Student: How does this starting minibinder sit on its target, an adhesin from Tetragenococcus?

Target: METTEKETDEVDLGVIPYENLDTTADIQAKAQYLGCSIEDTGEEMNFVPEMSATIQNLNLYISGEGNEDYFGDFLEGASEISLQTGGKPINILDGNGEIIINAEDGEITYSI

Starting binder: SRRNFRMRAALILALRDFRRFLHEESKGLTRSEQRASVAEHEGALDAILREYPEAETEGADIVDKLRSLFRQANELLAQ

Structure prediction before any mutation:
């Protein structure tokens, strides 16, 4: 209901169309940048390392000899991607299929 | 690159926050309060562009959507 001339002046900003951001290509590009393929289970999205350099660098980090900036890219990537999935949690796996990062709604919920 | 991930994440959050404002938080606010909130969201984009000047080109898809939404909101508020 439109406000009366004597009451608070209120505007319905909700009439502005909801701008969807199609994130499919962006998610795929980030997976490729990280050296991962995507496995969508329906309830979660798994990033599976595919490139040997990616697997080797993650193994180095797990063993305590890795580059913190490199792992930081995975943490930030996971957080950002989890904002783009429409609420679907994401996992990043190591070369053995073990989860090393969980993220949901922009937050890291688990990391090694 | 880590910098590019950070830049795009900041823009996505700004877009999500403004969409939530338009469709949820703006309800029940006066025009004056709505104008103040739109200005704060515009300031958040300006801050991102100061930190990441490259966003004008490498994040243009998101920046353009935000600017379009700001323009539409300001047009309604000017009526």

Tutor: Every structure and binding outcome here is computed, not measured. The binder's first helix lies across target helices, with arginines pairing with the target's Asp26, Asp73 and Glu76. The far end of that helix joins the other two helices in holding an extended target segment, from Asp9 to Leu21, which offers backbone hydrogen bonds and the nonpolar Val11, Leu13 and Ile16.

Student: The first step is Lys65 to Arg, in helix 3. The lysine pairs with target Glu19 and rests on target Leu21. Is that favourable?

Tutor: It looks neutral in the prediction. Arginine keeps the salt bridge and loses the Leu21 contact, so either positive side chain seems to serve. The starting binder remains the working design.

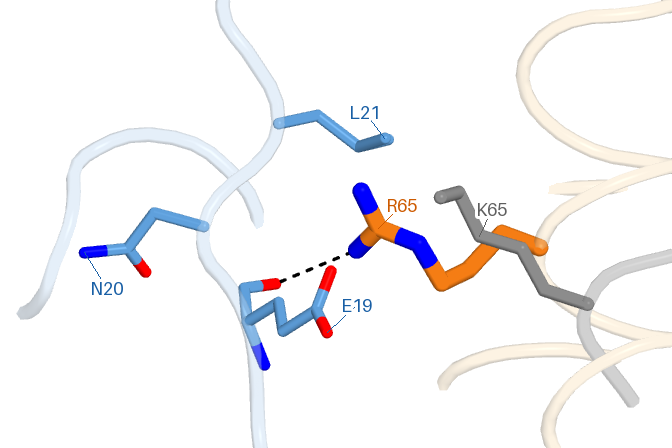
Lys65 to Arg near target Glu19 and Leu21, with the old side chain gray, the new one orange and target residues blue. Throughout, dashed lines are the polar contacts of just the one model drawn; a bond that most other predictions lack is treated as absent in the text.

Student: Next come Ile12 to Arg in helix 1 and Leu76 to Phe in helix 3. The isoleucine touches target Gln84, the leucine target Leu13 and Ile16. Would this variant be worth ordering?

Tutor: Predicted binding drops, so neither edit stays. The variant has no reliable placement on the target. Added charge or bulk could disturb the packing, but the pair doesn't separate the two.

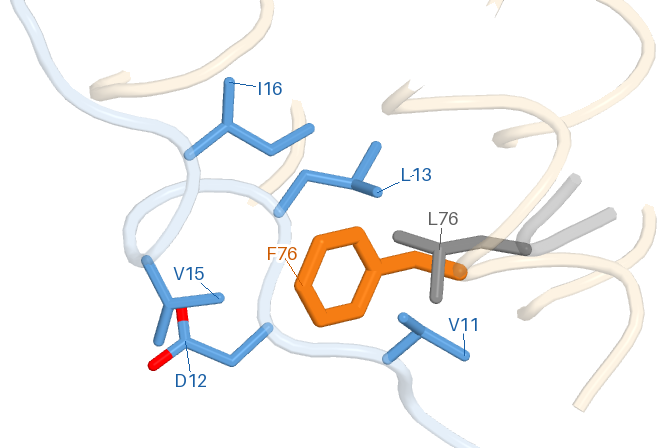
Leu76 to Phe beside target Leu13, Val15 and Ile16.

Student: In helix 3, Ala73 grazes target Leu13 and Ile16, while Leu77 sits against target Val11 and Leu13. Following Ala73 to Leu and Leu77 to Met, how does the binder compare?

Tutor: It is predicted to bind far worse, and both are dropped. Its position on the target becomes uncertain. The nonpolar patch may already be snugly filled, though either edit could be responsible.

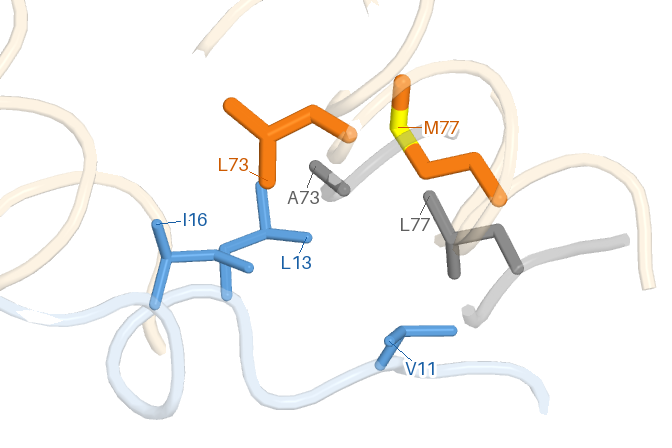
Ala73 to Leu and Leu77 to Met near target Val11, Leu13 and Ile16.

Student: Do Arg2 to Tyr and Ile12 to Gly help? In helix 1, Arg2 forms a salt bridge with target Asp73, and Ile12 meets target Gln84.

Tutor: No, modelled binding is worse, and we keep neither. No dependable complex emerges. Tyrosine gives up the charge, while glycine removes packing and tends to loosen helices, so both are plausible causes.

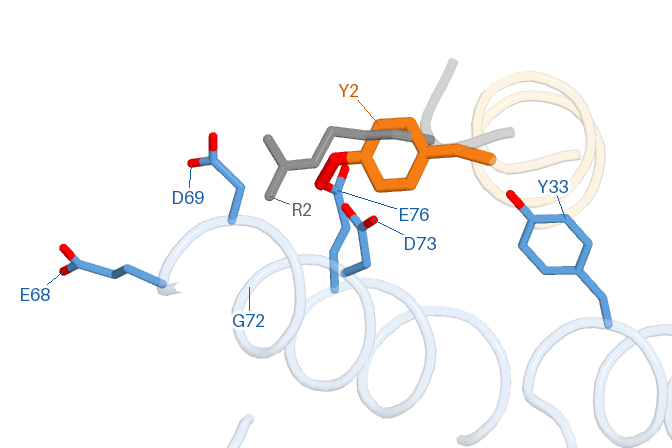
Arg2 to Tyr near target Tyr33, Asp73 and Glu76.

Student: Binder Phe21, in helix 1, leans on target Leu13. Arg31, in helix 2, touches target Val11 and holds target Asp9 by a salt bridge and a backbone hydrogen bond. Is the binder improved by Phe21 to Leu with Arg31 to Lys?

Tutor: It appears not; predicted binding hardly changes, so the working design stands. The leucine has no consistent target contact, and the lysine keeps only Val11. The lost contacts seem dispensable in this setting.

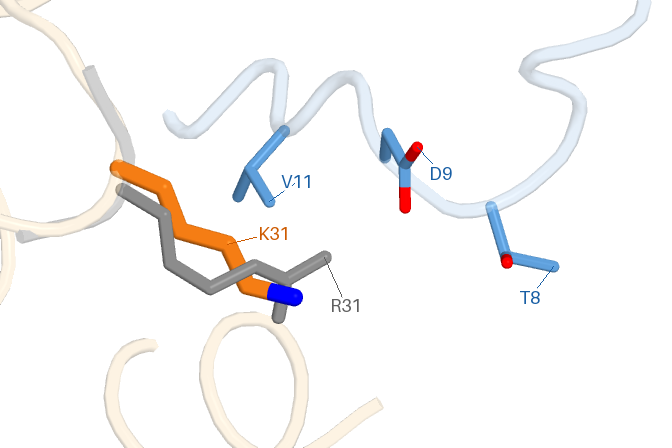
Arg31 to Lys near target Thr8, Asp9 and Val11, with the old binder laid onto the new pose.

Student: How does Ile12 to Tyr, replacing the side chain against target Gln84, rank against the working design?

Tutor: The variant is predicted to bind more strongly and becomes the working design. Tyr12 keeps Gln84 and also reaches target Leu21, Thr23 and Leu83. The ring probably fills space that isoleucine leaves open, with a hydroxyl suited to the partly polar surroundings.

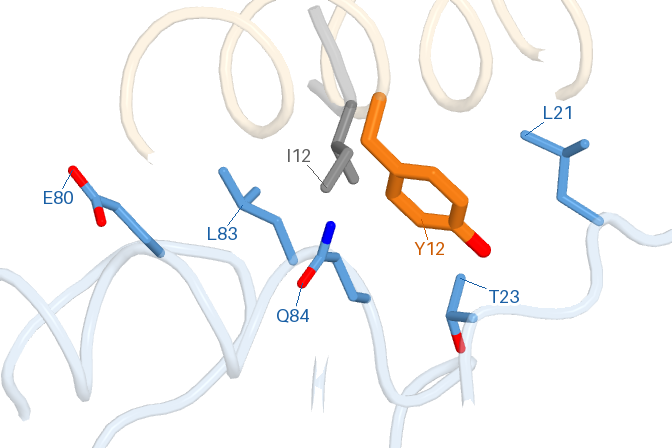
Ile12 to Tyr among target Leu21, Thr23, Leu83 and Gln84.

Student: Now take Phe5 to Tyr with Arg31 to Lys. Phe5, in helix 1, lies against target Ala29, Lys30 and Tyr33, and Arg31 holds target Asp9 and Val11. Favourable or unfavourable?

Tutor: Strongly unfavourable in the prediction, so both are discarded. Tyr5 retains only Lys30, and Lys31 only Val11. Binder Arg6 stops packing against target Glu76, although Tyr12 gains a hydrogen bond to target Asp26. Since Lys31 was tolerated in an earlier pair, I suspect the new hydroxyl at position 5 fits poorly, but that edit isn't isolated.

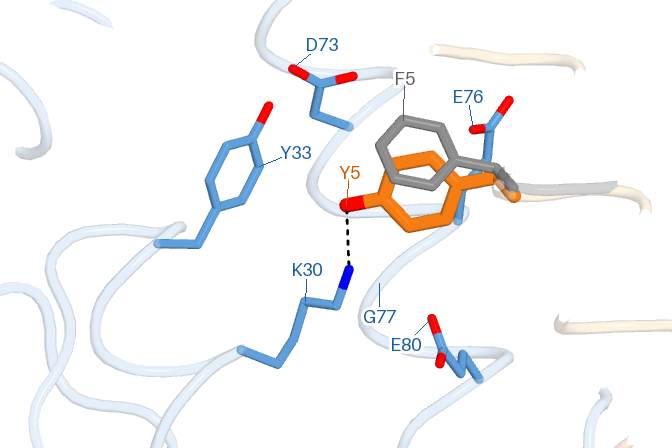
Phe5 to Tyr near target Lys30 and Tyr33, with the old binder laid onto the new pose.

Student: Ser26, at the end of helix 1, touches target Leu13. Should I expect better or worse binding if I order Ser26 to Val?

Tutor: Expect worse; serine stays. Valine still touches Leu13, but binder Leu22 and Gln34 lose hydrogen bonds to the backbone of target Gly14 and Val11, and Tyr12 loses target Leu83. The branched side chain may nudge the extended segment out of alignment.

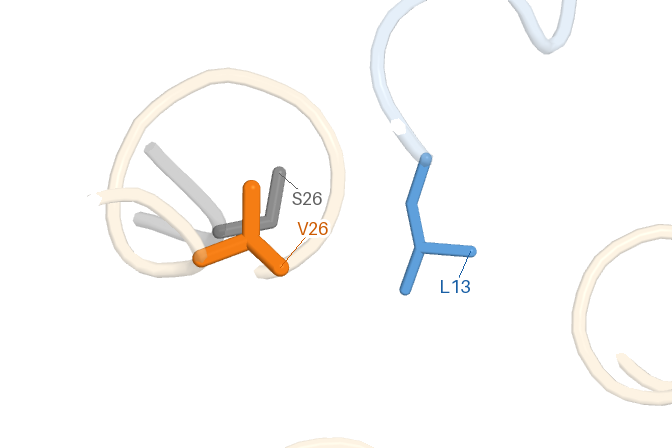
Ser26 to Val beside target Leu13.

Student: Where do Phe5 to Leu and Phe21 to Tyr leave the binder? The first ring contacts target Ala29, Lys30 and Tyr33, the second target Leu13.

Tutor: It binds better in the model, and both edits join Tyr12 in the working design. Leu5 keeps those neighbours and adds a hydrogen bond from its backbone to Lys30, while Tyr21 stays on Leu13. Binder Arg2 now packs against target Tyr33, and Arg16 gains contact with target Leu83 and the backbone of target Asp105. Helix 1 may settle more closely, but neither edit can take the credit alone.

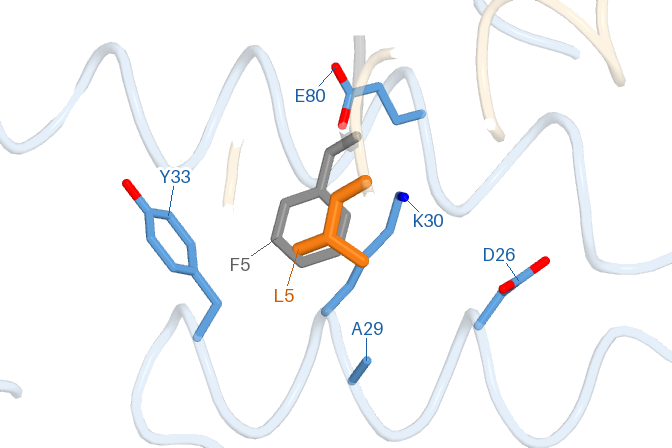
Phe5 to Leu near target Ala29, Lys30 and Tyr33.

Student: Does Leu22 to Met raise binding? This helix 1 leucine covers target Leu13 and Ile16, and its backbone bonds to that of target Gly14.

Tutor: No, computed binding stays about the same, and leucine remains. Methionine preserves those contacts, as a similarly sized nonpolar residue might. Binder Lys27 gains a salt bridge with target Asp12, while Ser26 and Gln34 slip off target Leu13, perhaps an even trade.

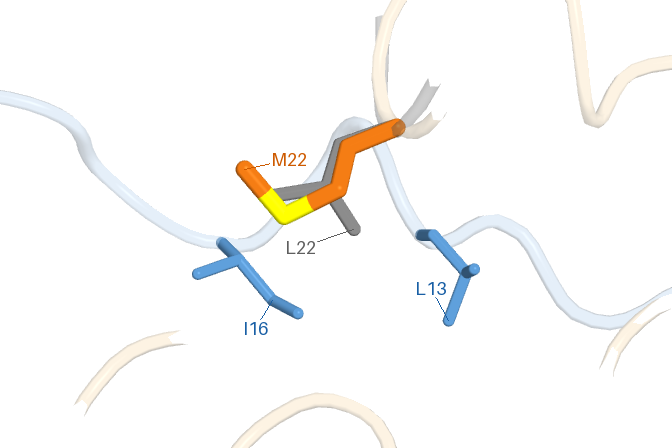
Leu22 to Met against target Leu13 and Ile16.

Student: Back at the serine touching target Leu13, is Ser26 to Arg an improvement?

Tutor: It appears not; predicted binding worsens sharply, so we keep serine. The model cannot place this variant with confidence. Together with the valine result, that suggests little room here, even for a positive residue approaching an acidic segment.

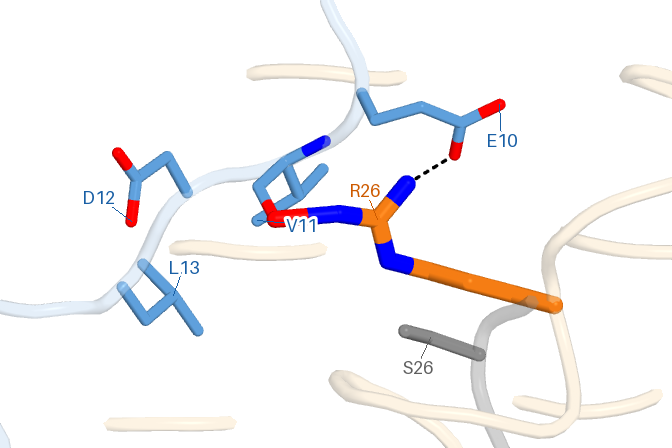
Ser26 to Arg near target Glu10, Val11, Asp12 and Leu13.

Student: Gln34, in helix 2, packs against target Val11 and Leu13 and hydrogen-bonds to the Val11 backbone. Which binds more strongly, Gln34 to Trp or the working design?

Tutor: The working design, by a wide predicted margin, so it stands. Tryptophan keeps the packing but loses the hydrogen bond. Farther off, binder Leu5 and Arg16 lose hydrogen bonds, and Tyr12 leaves target Leu21. The slim amide probably anchors the segment in a way a bulky ring cannot.

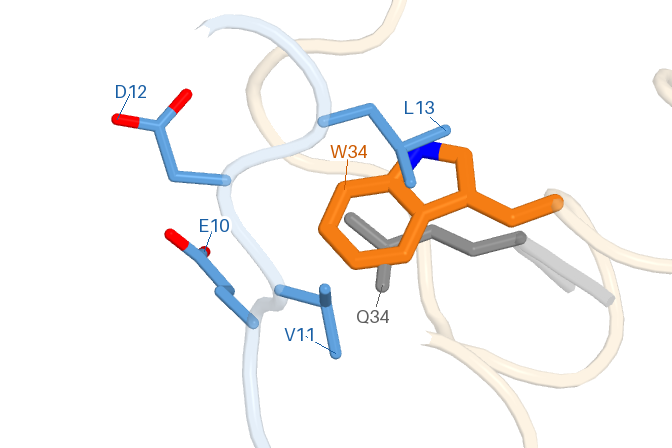
Gln34 to Trp beside target Val11 and Leu13.

Student: Is Leu76 to Phe favourable on its own? The leucine rests on target Leu13 and Ile16.

Tutor: It is predicted to be unfavourable and is left out. The ring keeps Ile16 but trades Leu13 for target Val15, and binder Arg2 regains its salt bridge with target Asp73. Leucine's shape seems to suit the patch better, which may partly explain the earlier result with Arg12.

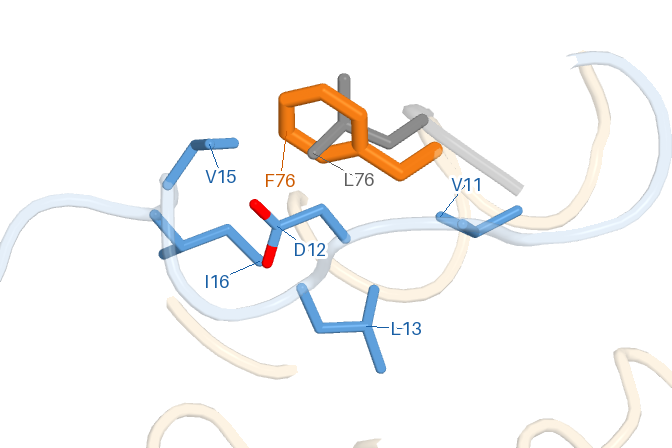
Leu76 to Phe near target Leu13, Val15 and Ile16.

Student: Ala73 only brushes target Leu13 and Ile16. Would you order Ala73 to Glu?

Tutor: No, predicted binding falls steeply, and alanine stays. There is no trustworthy pose to inspect, but a carboxylate beside nonpolar residues is probably costly. The variant with leucine here also fared badly, so size may matter too.

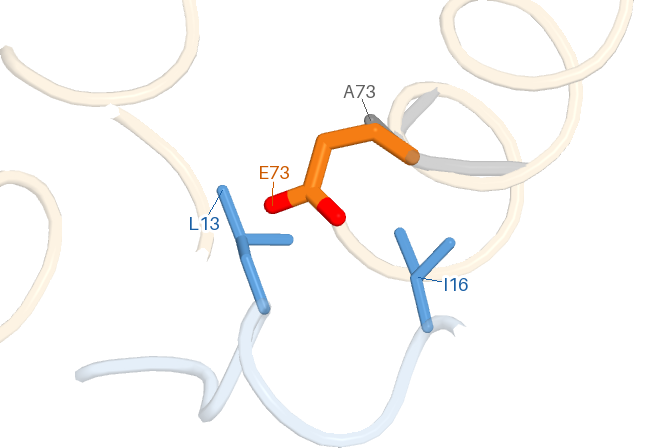
Ala73 to Glu near target Leu13 and Ile16, with the variant laid onto the earlier design's pose.

Student: Leu69, in helix 3, makes only glancing contact with target Ile16 and Pro17. How does the binder compare after Leu69 to Val?

Tutor: It binds far worse in the model, so leucine is retained. Valine just grazes Ile16. Binder Leu5 loses target Ala29 and its hydrogen bond to target Lys30, while Arg2 and Tyr12 gain polar contacts with target Asp73 and Asp26. These changes don't readily explain so large a drop. Leu69 may support the binder's own fold, and valine suits helices less well.

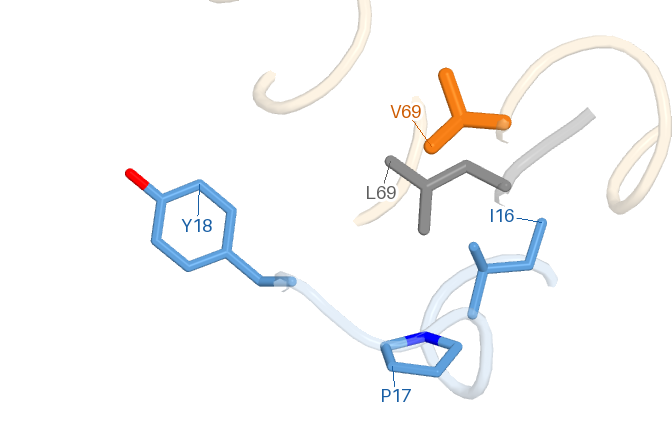
Leu69 to Val near target Ile16, Pro17 and Tyr18.

Student: Arg19, in helix 1, lies against target Tyr18. Does Arg19 to Gln make binding better?

Tutor: Yes, predicted binding goes up, and Gln19 enters the working design. It keeps Tyr18, packs against target Glu19 and hydrogen-bonds to that residue's backbone. Binder Leu69 also reaches Glu19, though Arg16 loses its bond to the target Asp105 backbone. The shorter amide probably fits this loop more neatly.

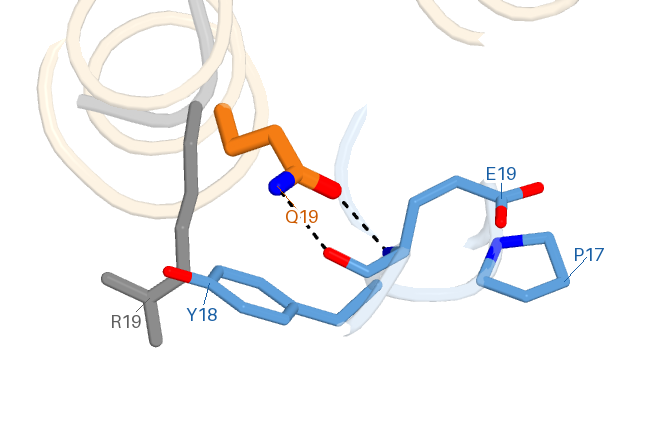
Arg19 to Gln beside target Pro17, Tyr18 and Glu19.

Student: Leu15, in helix 1, now only skims target Leu21. Is the binder improved by Leu15 to Tyr?

Tutor: Apparently not; modelled binding is about level, so leucine stays. Tyrosine packs against Leu21 and bonds to the target Glu19 backbone. Binder Tyr12 and Leu76 gain contacts with target Leu83 and Val15, but Gln19 and Leu69 stop packing against Glu19. Gains and losses may cancel.

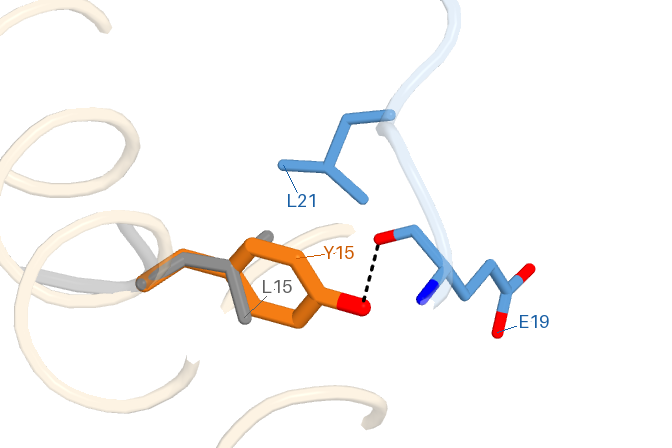
Leu15 to Tyr near target Glu19 and Leu21.

Student: Which design comes out best overall?

Tutor: The one carrying Phe5 to Leu, Ile12 to Tyr, Arg19 to Gln and Phe21 to Tyr. It is predicted to bind far better than the start, with a confidently modelled interface.

Final binder: SRRNLRMRAALYLALRDFQRYLHEESKGLTRSEQRASVAEHEGALDAILREYPEAETEGADIVDKLRSLFRQANELLAQ

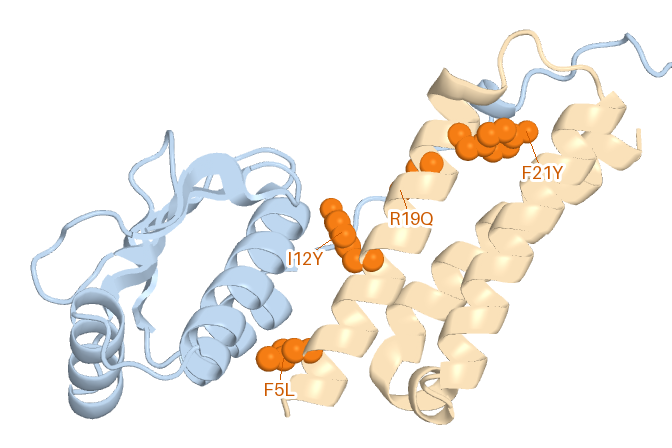
The whole final complex, with the target pale blue, the binder pale orange and side chains that differ from the start as orange spheres.

Student: So what does this target want from a binder?

Tutor: Along helix 1, the predictions favor tyrosine at 12, spanning target Leu21, Thr23, Leu83 and Gln84, and glutamine at 19, against the target's Tyr18 and Glu19. Leucine at 5 and tyrosine at 21 are supported as a pair. Binder arginines at 2, 6, 8, 16 and 20 meet target acids, though none is tested alone, and position 65 takes lysine or arginine.

Around target Val11, Leu13 and Ile16, they favor a close fit: leucine or methionine at binder position 22, leucines at 76 and 77, and small residues at 26 and 73. Keep Leu69, and preserve the hydrogen bonds from binder Leu22, His23 and Gln34 to the target backbone. Avoid extra bulk at 26, 34, 73 and 76, charge at 26 or 73, valine at 69 and probably tyrosine at 5.